Side chain changes in a minibinder against a GreA/GreB domain protein

The target is a transcription elongation factor GreA/GreB C-terminal domain-containing protein from Anaerolineales.

Target sequence: MSEGMMVTPLGYKLLQRKKERLEEVILTTQESLADMAQGDSGDGFQDSFLLETQMNIQRMDYELQEIKGLLGQATITLEPQQTDTVSIGHRVVLTLIYPSGEHEALIVVLTASPELSLVEDHLLNGELPVSPNSALGRAIYGGTSGSIFSYEIEGGTVNGQILKIEVWQPAFQLQEQPCYETISQ

Starting minibinder sequence: SLRFAEYANSIGLRAAELADVILRGEERRLAVDALHSPRRRRELLEAIRARVEEIVREFGLDPSEPEAEEATREAVRYILSQIEKVAQ

Computed backbone of the complex, before any changes:
């Protein structure tokens, strides 16, 4: 079954990095908590801060367990190269007409729901992450170039058209190489 | 700086509280629906970022400093992920 979730190769890597970072932060915070617990008892500020820290460790651990579950179920998409139909790993150029009559031209990047917040730093300006679980994502998933689609929002029906399907190329921070004059020292 | 490090844990908890407020309030459906519209998603992110920057200022920190900006980004990312989880 595909109870597992298809993810992009970058998304899987980012989930692994987040898992590792959470593990590190939890450990460091637990060590800080142990050190603080050895301090002055009866300090109201200290007691409140210790409780607050314990709550934050629990929050992070919950998040960590969820990421572990996702990584165990994830299937890395192997084939974004096929751009005949919209799938995970695709960059989709489309237009929308909102119930108000407003038009919008968008470039969306189809990624799994857990990837949406993680891939923000790898999107070009104007690229917007969308999951196949969203109304827009469901409407375009499996569609072809030229396909007309619609989906519902609170204000009514949004109508749209797929204009182009491309393989998404994740961005990374580019540093301009220094321009050196020919000094040859 | 050192001052930011002293408050980083508390900022994280305030971000988690903000996520809970969003998801328990009457605005929950609006937030989840915003994820279905790329334009409204951008607006939601901008609103969340503004609220996190207010939290940073409440601790006497400057949101424009690199460490504060990094913490803001992490808090926004966390809040968004909680909303996305409900929308699944």
């Amino acid at each position: 079954m595909s109870e597992g979730m298809m993810v992009t190769p970058l998304g899987y890597k980012l989930l692994q990095r987040k898992k590792e970072r959470l593990e590190e932060v939890i450990l460091t915070t637990q060590e800080s908590l142990a050190d603080m617990a050895q301090g002055d008892s009866g300090d109201g500020f200290q007691d409140s801060f210790l409780l607050e820290t314990q709550m934050n460790i629990q929050r992070m651990d919950y998040e960590l367990q969820e990421i572990k579950g996702l990584l165990g179920q994830a299937t890395i998409t192997l084939e974004p190269q096929q751009t005949d139909t919209v799938s995970i790993g695709h960059r989709v150029v489309l237009t929308l007409i909102y119930p108000s009559g407003e038009h919008e031209a968008l470039i969306v990047v189809l990624t799994a729901s857990p990837e949406l917040s993680l891939v923000e730093d790898h999107l070009l300006n104007g690229e917007l992450p969308v999951s196949p679980n969203s109304a827009l994502g469901r409407a375009i998933y499996g569609g072809t170039s030229g396909s007309i689609f619609s989906y519902e929002i609170e204000g009514g029906t949004v109508n749209g058209q797929i204009l182009k399907i491309e393989v998404w190329q994740p961005a990374f921070q580019l540093q301009e190489q220094p321009c050196y004059e020919t000094i040859s020292q | 700086s050192l001052r930011f490090a002293e408050y980083a844990n508390s900022i994280g908890l305030r971000a988690a509280e903000l996520a809970d407020v969003i998801l328990r309030g009457e605005e929950r459906r609006l937030a989840v629906d915003a994820l279905h519209s790329p334009r409204r998603r951008r607006e939601l992110l901008e609103a969340i970022r503004a609220r996190v920057e207010e939290i940073v200022r409440e601790f006497g920190l400057d949101p424009s400093e690199p460490e504060a900006e990094e913490a803001t980004r992490e808090a926004v990312r966390y809040i968004l992920s909680q909303i996305e989880k409900v929308a699944q």

All structures and binding effects described here are computed, and none has been measured.

What happens when the binder takes Ala5→Ser and Ser10→Lys in helix 1, along with Arg77→Gln in helix 4? Predicted binding is improved, and this variant becomes the parent sequence, on which further changes are made. Ser5 gains a contact with the target's Thr28, while Lys10 finds no lasting partner. Position 77 trades a salt bridge to the target's Asp121 for a hydrogen bond to Lys18 and contact with Leu118. The pose shifts, and the binder's Arg73 and Glu74 now pair with the target's Asp121 and Arg21. No single change can take the credit.

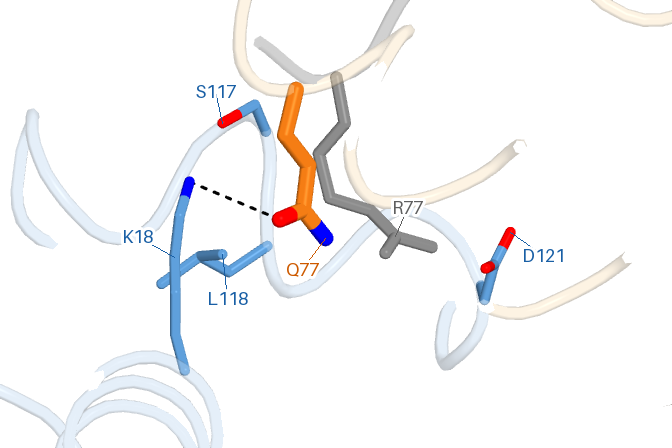
Arg77→Gln, with the old side chain in gray, the new one in orange, and target residues Lys18, Ser117, Leu118 and Asp121 in blue. Only one of the repeated predictions is pictured each time, with dashes for its possible hydrogen bonds; the text counts only contacts that most of the models share.

How do Asn9→Val, Arg39→Glu and Lys85→Arg, in helices 1, 3 and 4, fare together? Computed binding goes down sharply, and no reliable pose emerges. Valine cannot make Asn9's side chain hydrogen bond to the target's Asn56, and Glu39 reverses a charge that pairs with the target's Glu104. Either seems more disruptive than Arg85, which keeps the charge that suits the target's Glu66, but the trial does not separate them.

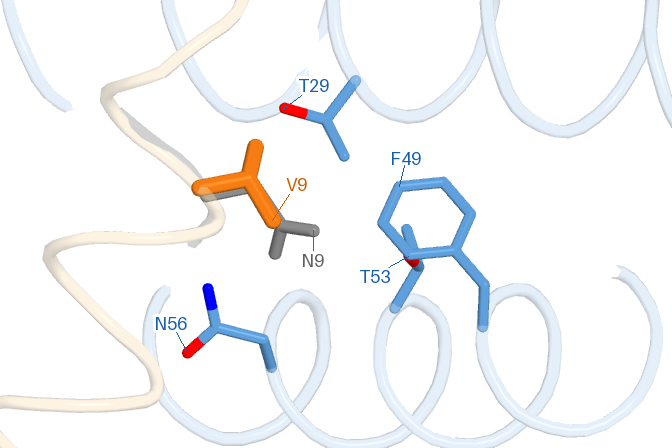
Asn9→Val laid onto the parent's pose, with target residues Thr29, Phe49, Thr53 and Asn56.

What about Ala16→Asp in helix 1 with Pro38→Tyr in helix 3? The pair is predicted to be very damaging, and the binder cannot be placed with confidence. In the parent sequence, Pro38 rests against the target's Leu128, Val130 and Leu136, while Ala16 only grazes the target's Arg59. Tyrosine may be too bulky for the site that holds proline's compact ring, though aspartate, a poor helix former, could also contribute.

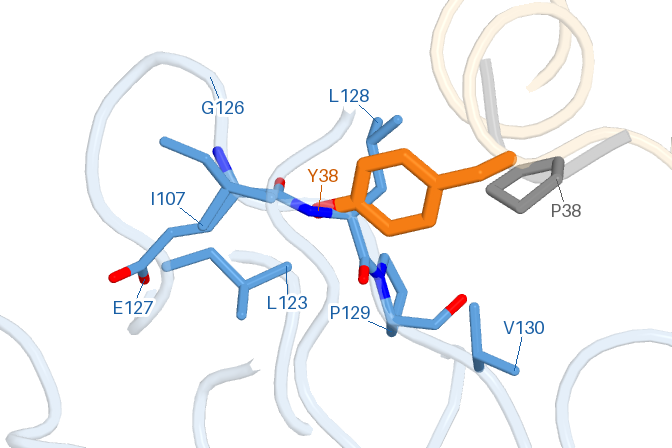
Pro38→Tyr laid onto the parent's pose, with target residues including Gly126, Leu128 and Val130.

What comes of Lys10→Leu in helix 1 and Leu45→Val in helix 3? The variant is far superior by the score and becomes the parent sequence. Where lysine has no steady contact, Leu10 lies against the target's Phe49, and Val45 keeps leucine's contact with the target's Glu120. The pose shifts again, bringing the binder's Tyr78 and Glu84 onto the target's Glu63 and Leu116. Covering an aromatic ring with a hydrophobic side chain is a plausible source of the gain, although neither change is tested alone.

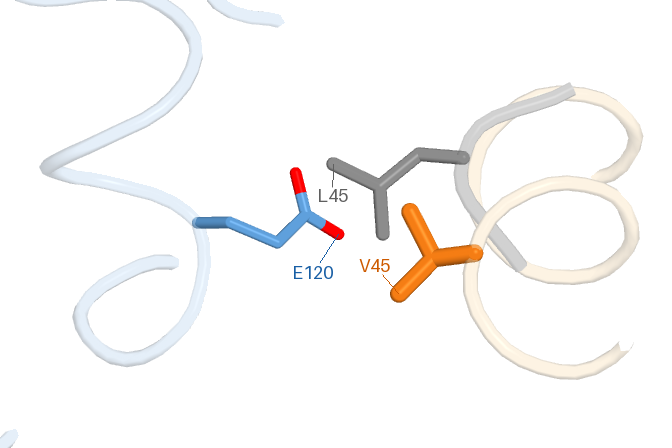
Leu45→Val beside the target's Glu120.

How does Leu35→Phe in helix 2 affect the design? Predicted binding is reduced, so leucine stays. Leu35 only brushes the target's Leu128, whereas the larger ring reaches Leu116 and Ser134. Elsewhere, the binder's His36 gains contacts, but Ser5 and Gln77 lose their hydrogen bonds to the target's Thr28 and Ser117. With both gains and losses, the contacts do not clearly explain the result.

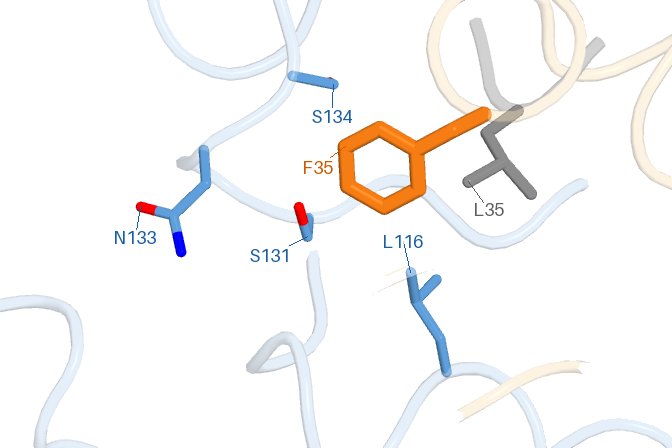
Leu35→Phe, with the old binder laid onto the new pose, near target residues Leu116, Ser131, Asn133 and Ser134.

What does Asn9→Tyr do on its own? Computed binding goes down steeply, leaving no trustworthy model of the complex. In the parent sequence, Asn9 sits against the target's Thr29 and hydrogen bonds to Thr53 and Asn56. Its small amide can both donate and accept hydrogen bonds, and a long aromatic side chain probably neither fits the space nor reproduces that geometry.

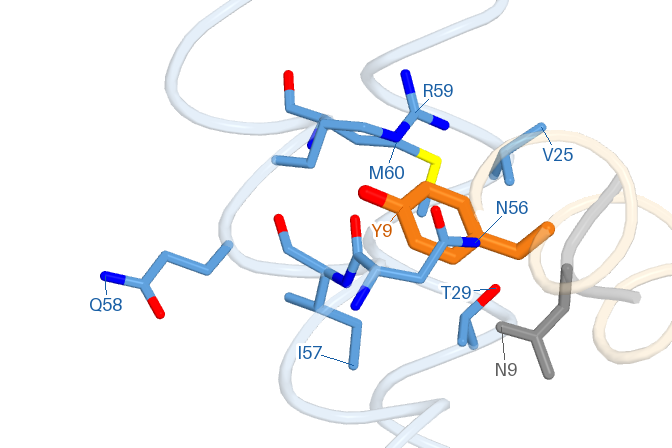
Asn9→Tyr laid onto the parent's pose, with target residues including Val25, Thr29, Asn56 and Met60.

And Pro38→Asp by itself? It is far inferior by the score, with no dependable pose. The parent's proline nestles against the target's Leu106, Gly126 and Leu128. A carboxylate would have to shed water to sit against those leucines, with little in return, so this patch likely needs a nonpolar partner.

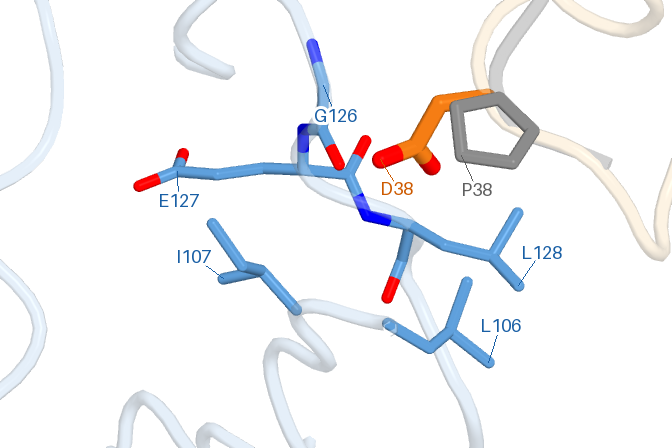
Pro38→Asp laid onto the parent's pose, with target residues including Leu106, Gly126, Glu127 and Leu128.

What follows from the charge reversal Arg14→Glu in helix 1? Predicted binding is essentially unchanged, and the parent sequence is kept. Arg14 makes only glancing contact with the target's Glu52, and Glu14 has no regular partner, which suggests a position at the margin of the interface. New contacts elsewhere, including a salt bridge from the binder's Arg49 to the target's Asp121, bring no clear gain.

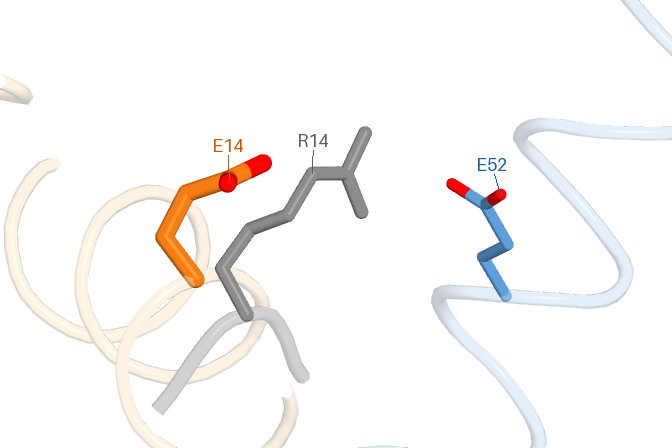
Arg14→Glu near the target's Glu52.

How does the design respond to Glu84→Ser in helix 4? The change is predicted to be tolerated, with about the same result as the parent sequence, and is not carried forward. Glutamate leans on the target's Leu116, which the shorter serine hardly reaches. A charged side chain against a leucine probably contributes little to begin with.

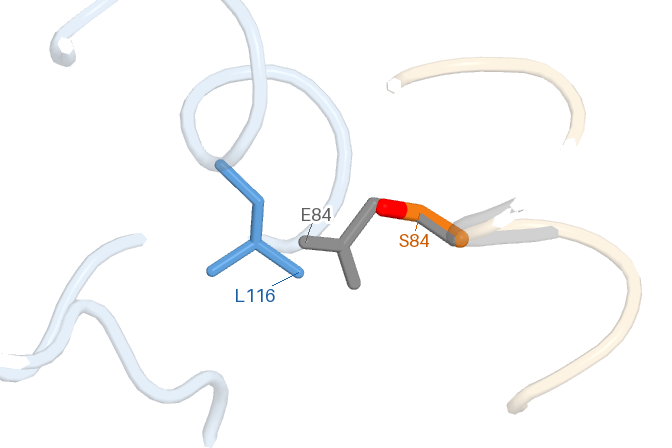
Glu84→Ser beside the target's Leu116.

What if Leu13→Arg, Arg41→Tyr and Lys85→Tyr are made across helices 1, 3 and 4? Predicted binding is greatly reduced. Arg13 preserves leucine's contacts with the target's Glu52, Met55 and Asn56. Tyr41 stays against the target but gives up arginine's salt bridge to Glu120 and its hydrogen bond to the Leu116 backbone. Tyr85 loses the salt bridge to the target's Glu66. Removing positive partners for these acidic residues is a likely cause, though the share of each change is unknown.

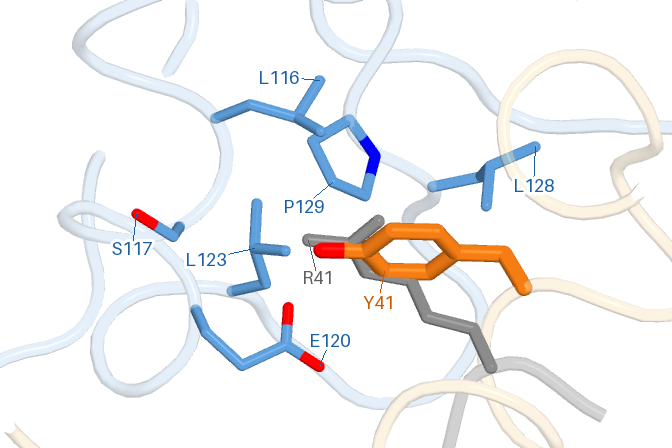
Arg41→Tyr among target residues including Leu116, Glu120 and Pro129.

Where do Ala8→Ser in helix 1 and Tyr78→Val and Leu80→Tyr in helix 4 leave the design? It is much inferior by the score, and its position on the target becomes uncertain. In the parent sequence, Ala8, Tyr78 and Leu80 touch the target's Val25, Glu63 and Ser117, respectively. The trial adds polarity beside a valine, shrinks one contacting side chain and enlarges another, and any of these could spoil the fit.

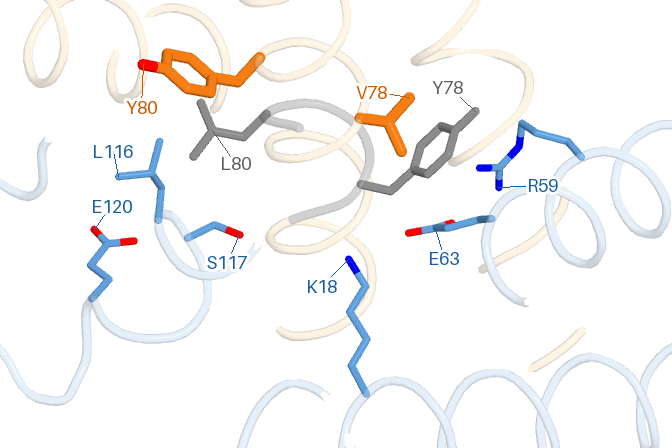
Tyr78→Val and Leu80→Tyr, with target residues including Arg59, Glu63, Leu116 and Ser117.

What is the effect of combining Phe4→Glu and Leu13→Thr in helix 1 with Pro38→Thr? Computed binding goes down. Phe4 lies against the target's Arg21 and Val25, whereas Glu4 forms a salt bridge with Arg21 but also sits near the like charge of the target's Glu24. Thr13 loses leucine's close fit to the target's Glu52 and Met55, and Thr38 keeps the target's Gly126 but lets go of Leu106 and Leu128. The lost nonpolar contact plausibly outweighs the new charge pair.

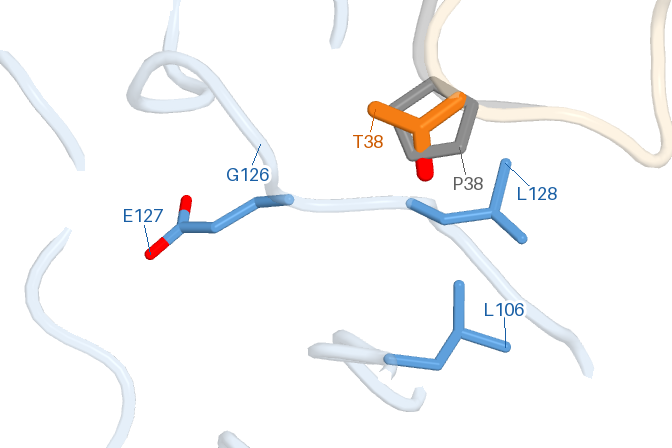
Pro38→Thr with target residues Leu106, Gly126, Glu127 and Leu128.

What happens with Asn9→Ala? This single change is predicted to be highly damaging. Alanine retains the contact with the target's Thr29 and the backbone hydrogen bond to Asn56, but the side chain hydrogen bonds to Thr53 and Asn56 disappear. The binder's Phe4 and Ala8 also come away from the target's Val25. Since alanine is unlikely to crowd the site, the missing amide is the simplest explanation that covers valine, tyrosine and alanine alike.

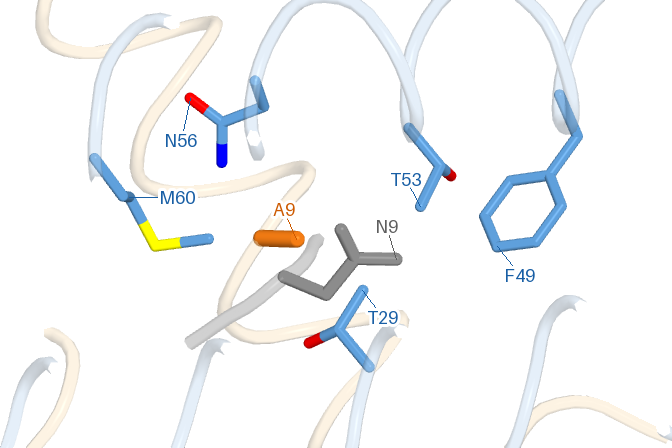
Asn9→Ala with target residues Thr29, Phe49, Thr53, Asn56 and Met60.

How do Tyr78→Arg and Gln88→Asn, the latter at the binder's C terminus, compare with the parent sequence? Predicted binding is reduced by a wide margin. Arg78 maintains contact with the target's Glu63 and even adds a salt bridge to it. Asn88, one methylene shorter than glutamine, loses hydrogen bonds to the target's Ser113 and Ser131. The cost could lie in that shorter reach, the missing aromatic ring at position 78, or both.

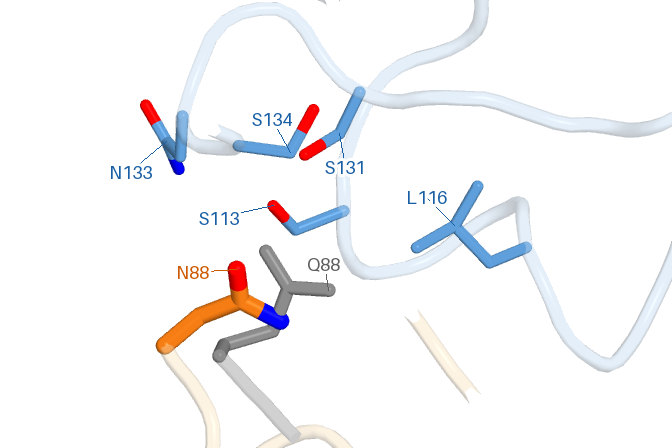
Gln88→Asn with target residues including Ser113, Ser131 and Ser134.

What results from pairing Leu13→Tyr with Arg73→Tyr in helix 4? The variant is inferior by the score. Tyr13 still meets the target's Glu52 and Met55, but the backbone hydrogen bond to Asn56 is gone. Tyr73 touches the target's Asp121 without the charge needed for arginine's salt bridge. Either loss could account for the decline.

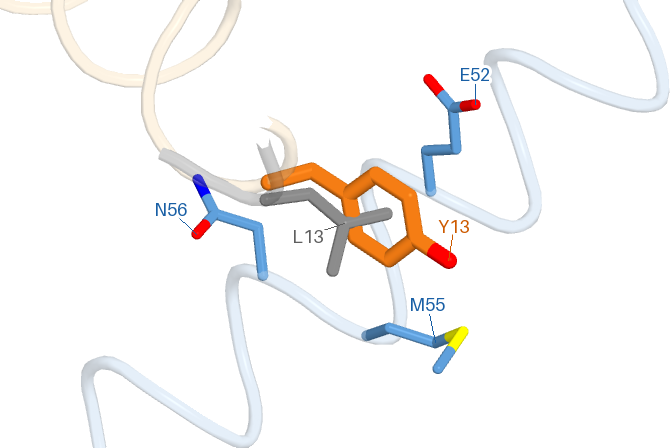
Leu13→Tyr with target residues Glu52, Met55 and Asn56.

What does Glu84→Tyr do in helix 4? Computed binding goes up, and the change joins the parent sequence. Tyrosine covers both Leu116 and Ser117 of the target, where glutamate rests only on Leu116, although the binder's Gln77 loses its backbone hydrogen bond to Ser117. Because serine makes little difference here, the gain probably comes from the ring's broad surface more than from removing the charge.

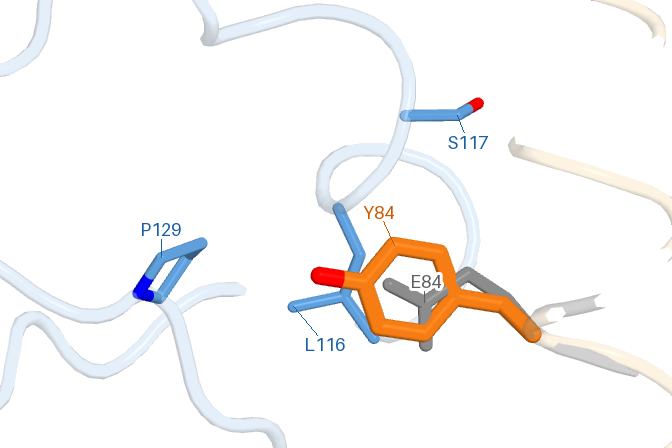
Glu84→Tyr with target residues Leu116, Ser117 and Pro129.

This variant is the best of the series, and far superior to the start by the score. It differs from the start by Ala5→Ser, Ser10→Leu, Leu45→Val, Arg77→Gln and Glu84→Tyr, and its interface is predicted with confidence.

Final minibinder sequence: SLRFSEYANLIGLRAAELADVILRGEERRLAVDALHSPRRRRELVEAIRARVEEIVREFGLDPSEPEAEEATREAVQYILSQIYKVAQ

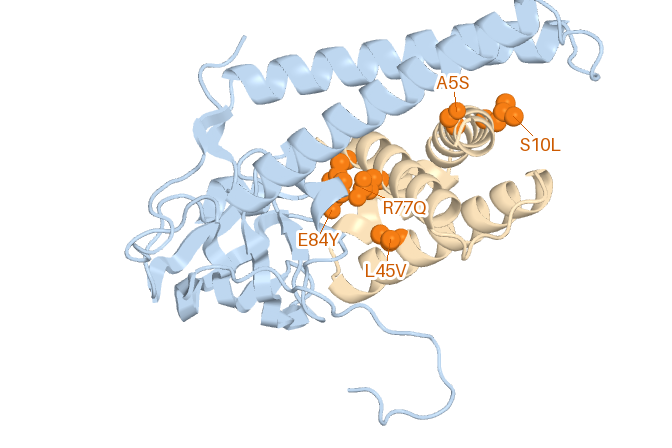
The whole final complex, with the target in pale blue, the binder in pale orange and the side chains that differ from the start as orange spheres.

Against this target, the predictions favor an interface carried by binder helices 1, 3 and 4. Single changes give the clearest guidance: an asparagine at position 9 to hydrogen bond with the target's Thr53 and Asn56, a compact nonpolar proline at 38 against Leu106 and Leu128, and an aromatic tyrosine at 84 over Leu116 and Ser117.

With less certainty, since the changes come in groups, the predictions favor leucines at binder positions 10 and 13 against the target's Phe49 and Glu52, and keeping the binder's Tyr78. They also favor positive side chains at 41, 73 and 85, facing the target's Glu120, Asp121 and Glu66. Binder position 14 appears to accept either charge.

The predictions argue against replacing the binder's Asn9, putting a negative charge at 38, enlarging Leu35 to phenylalanine, or trading those positive side chains for tyrosines. They also caution against judging a change by a new contact alone, since several variants gain one while their predicted binding is reduced.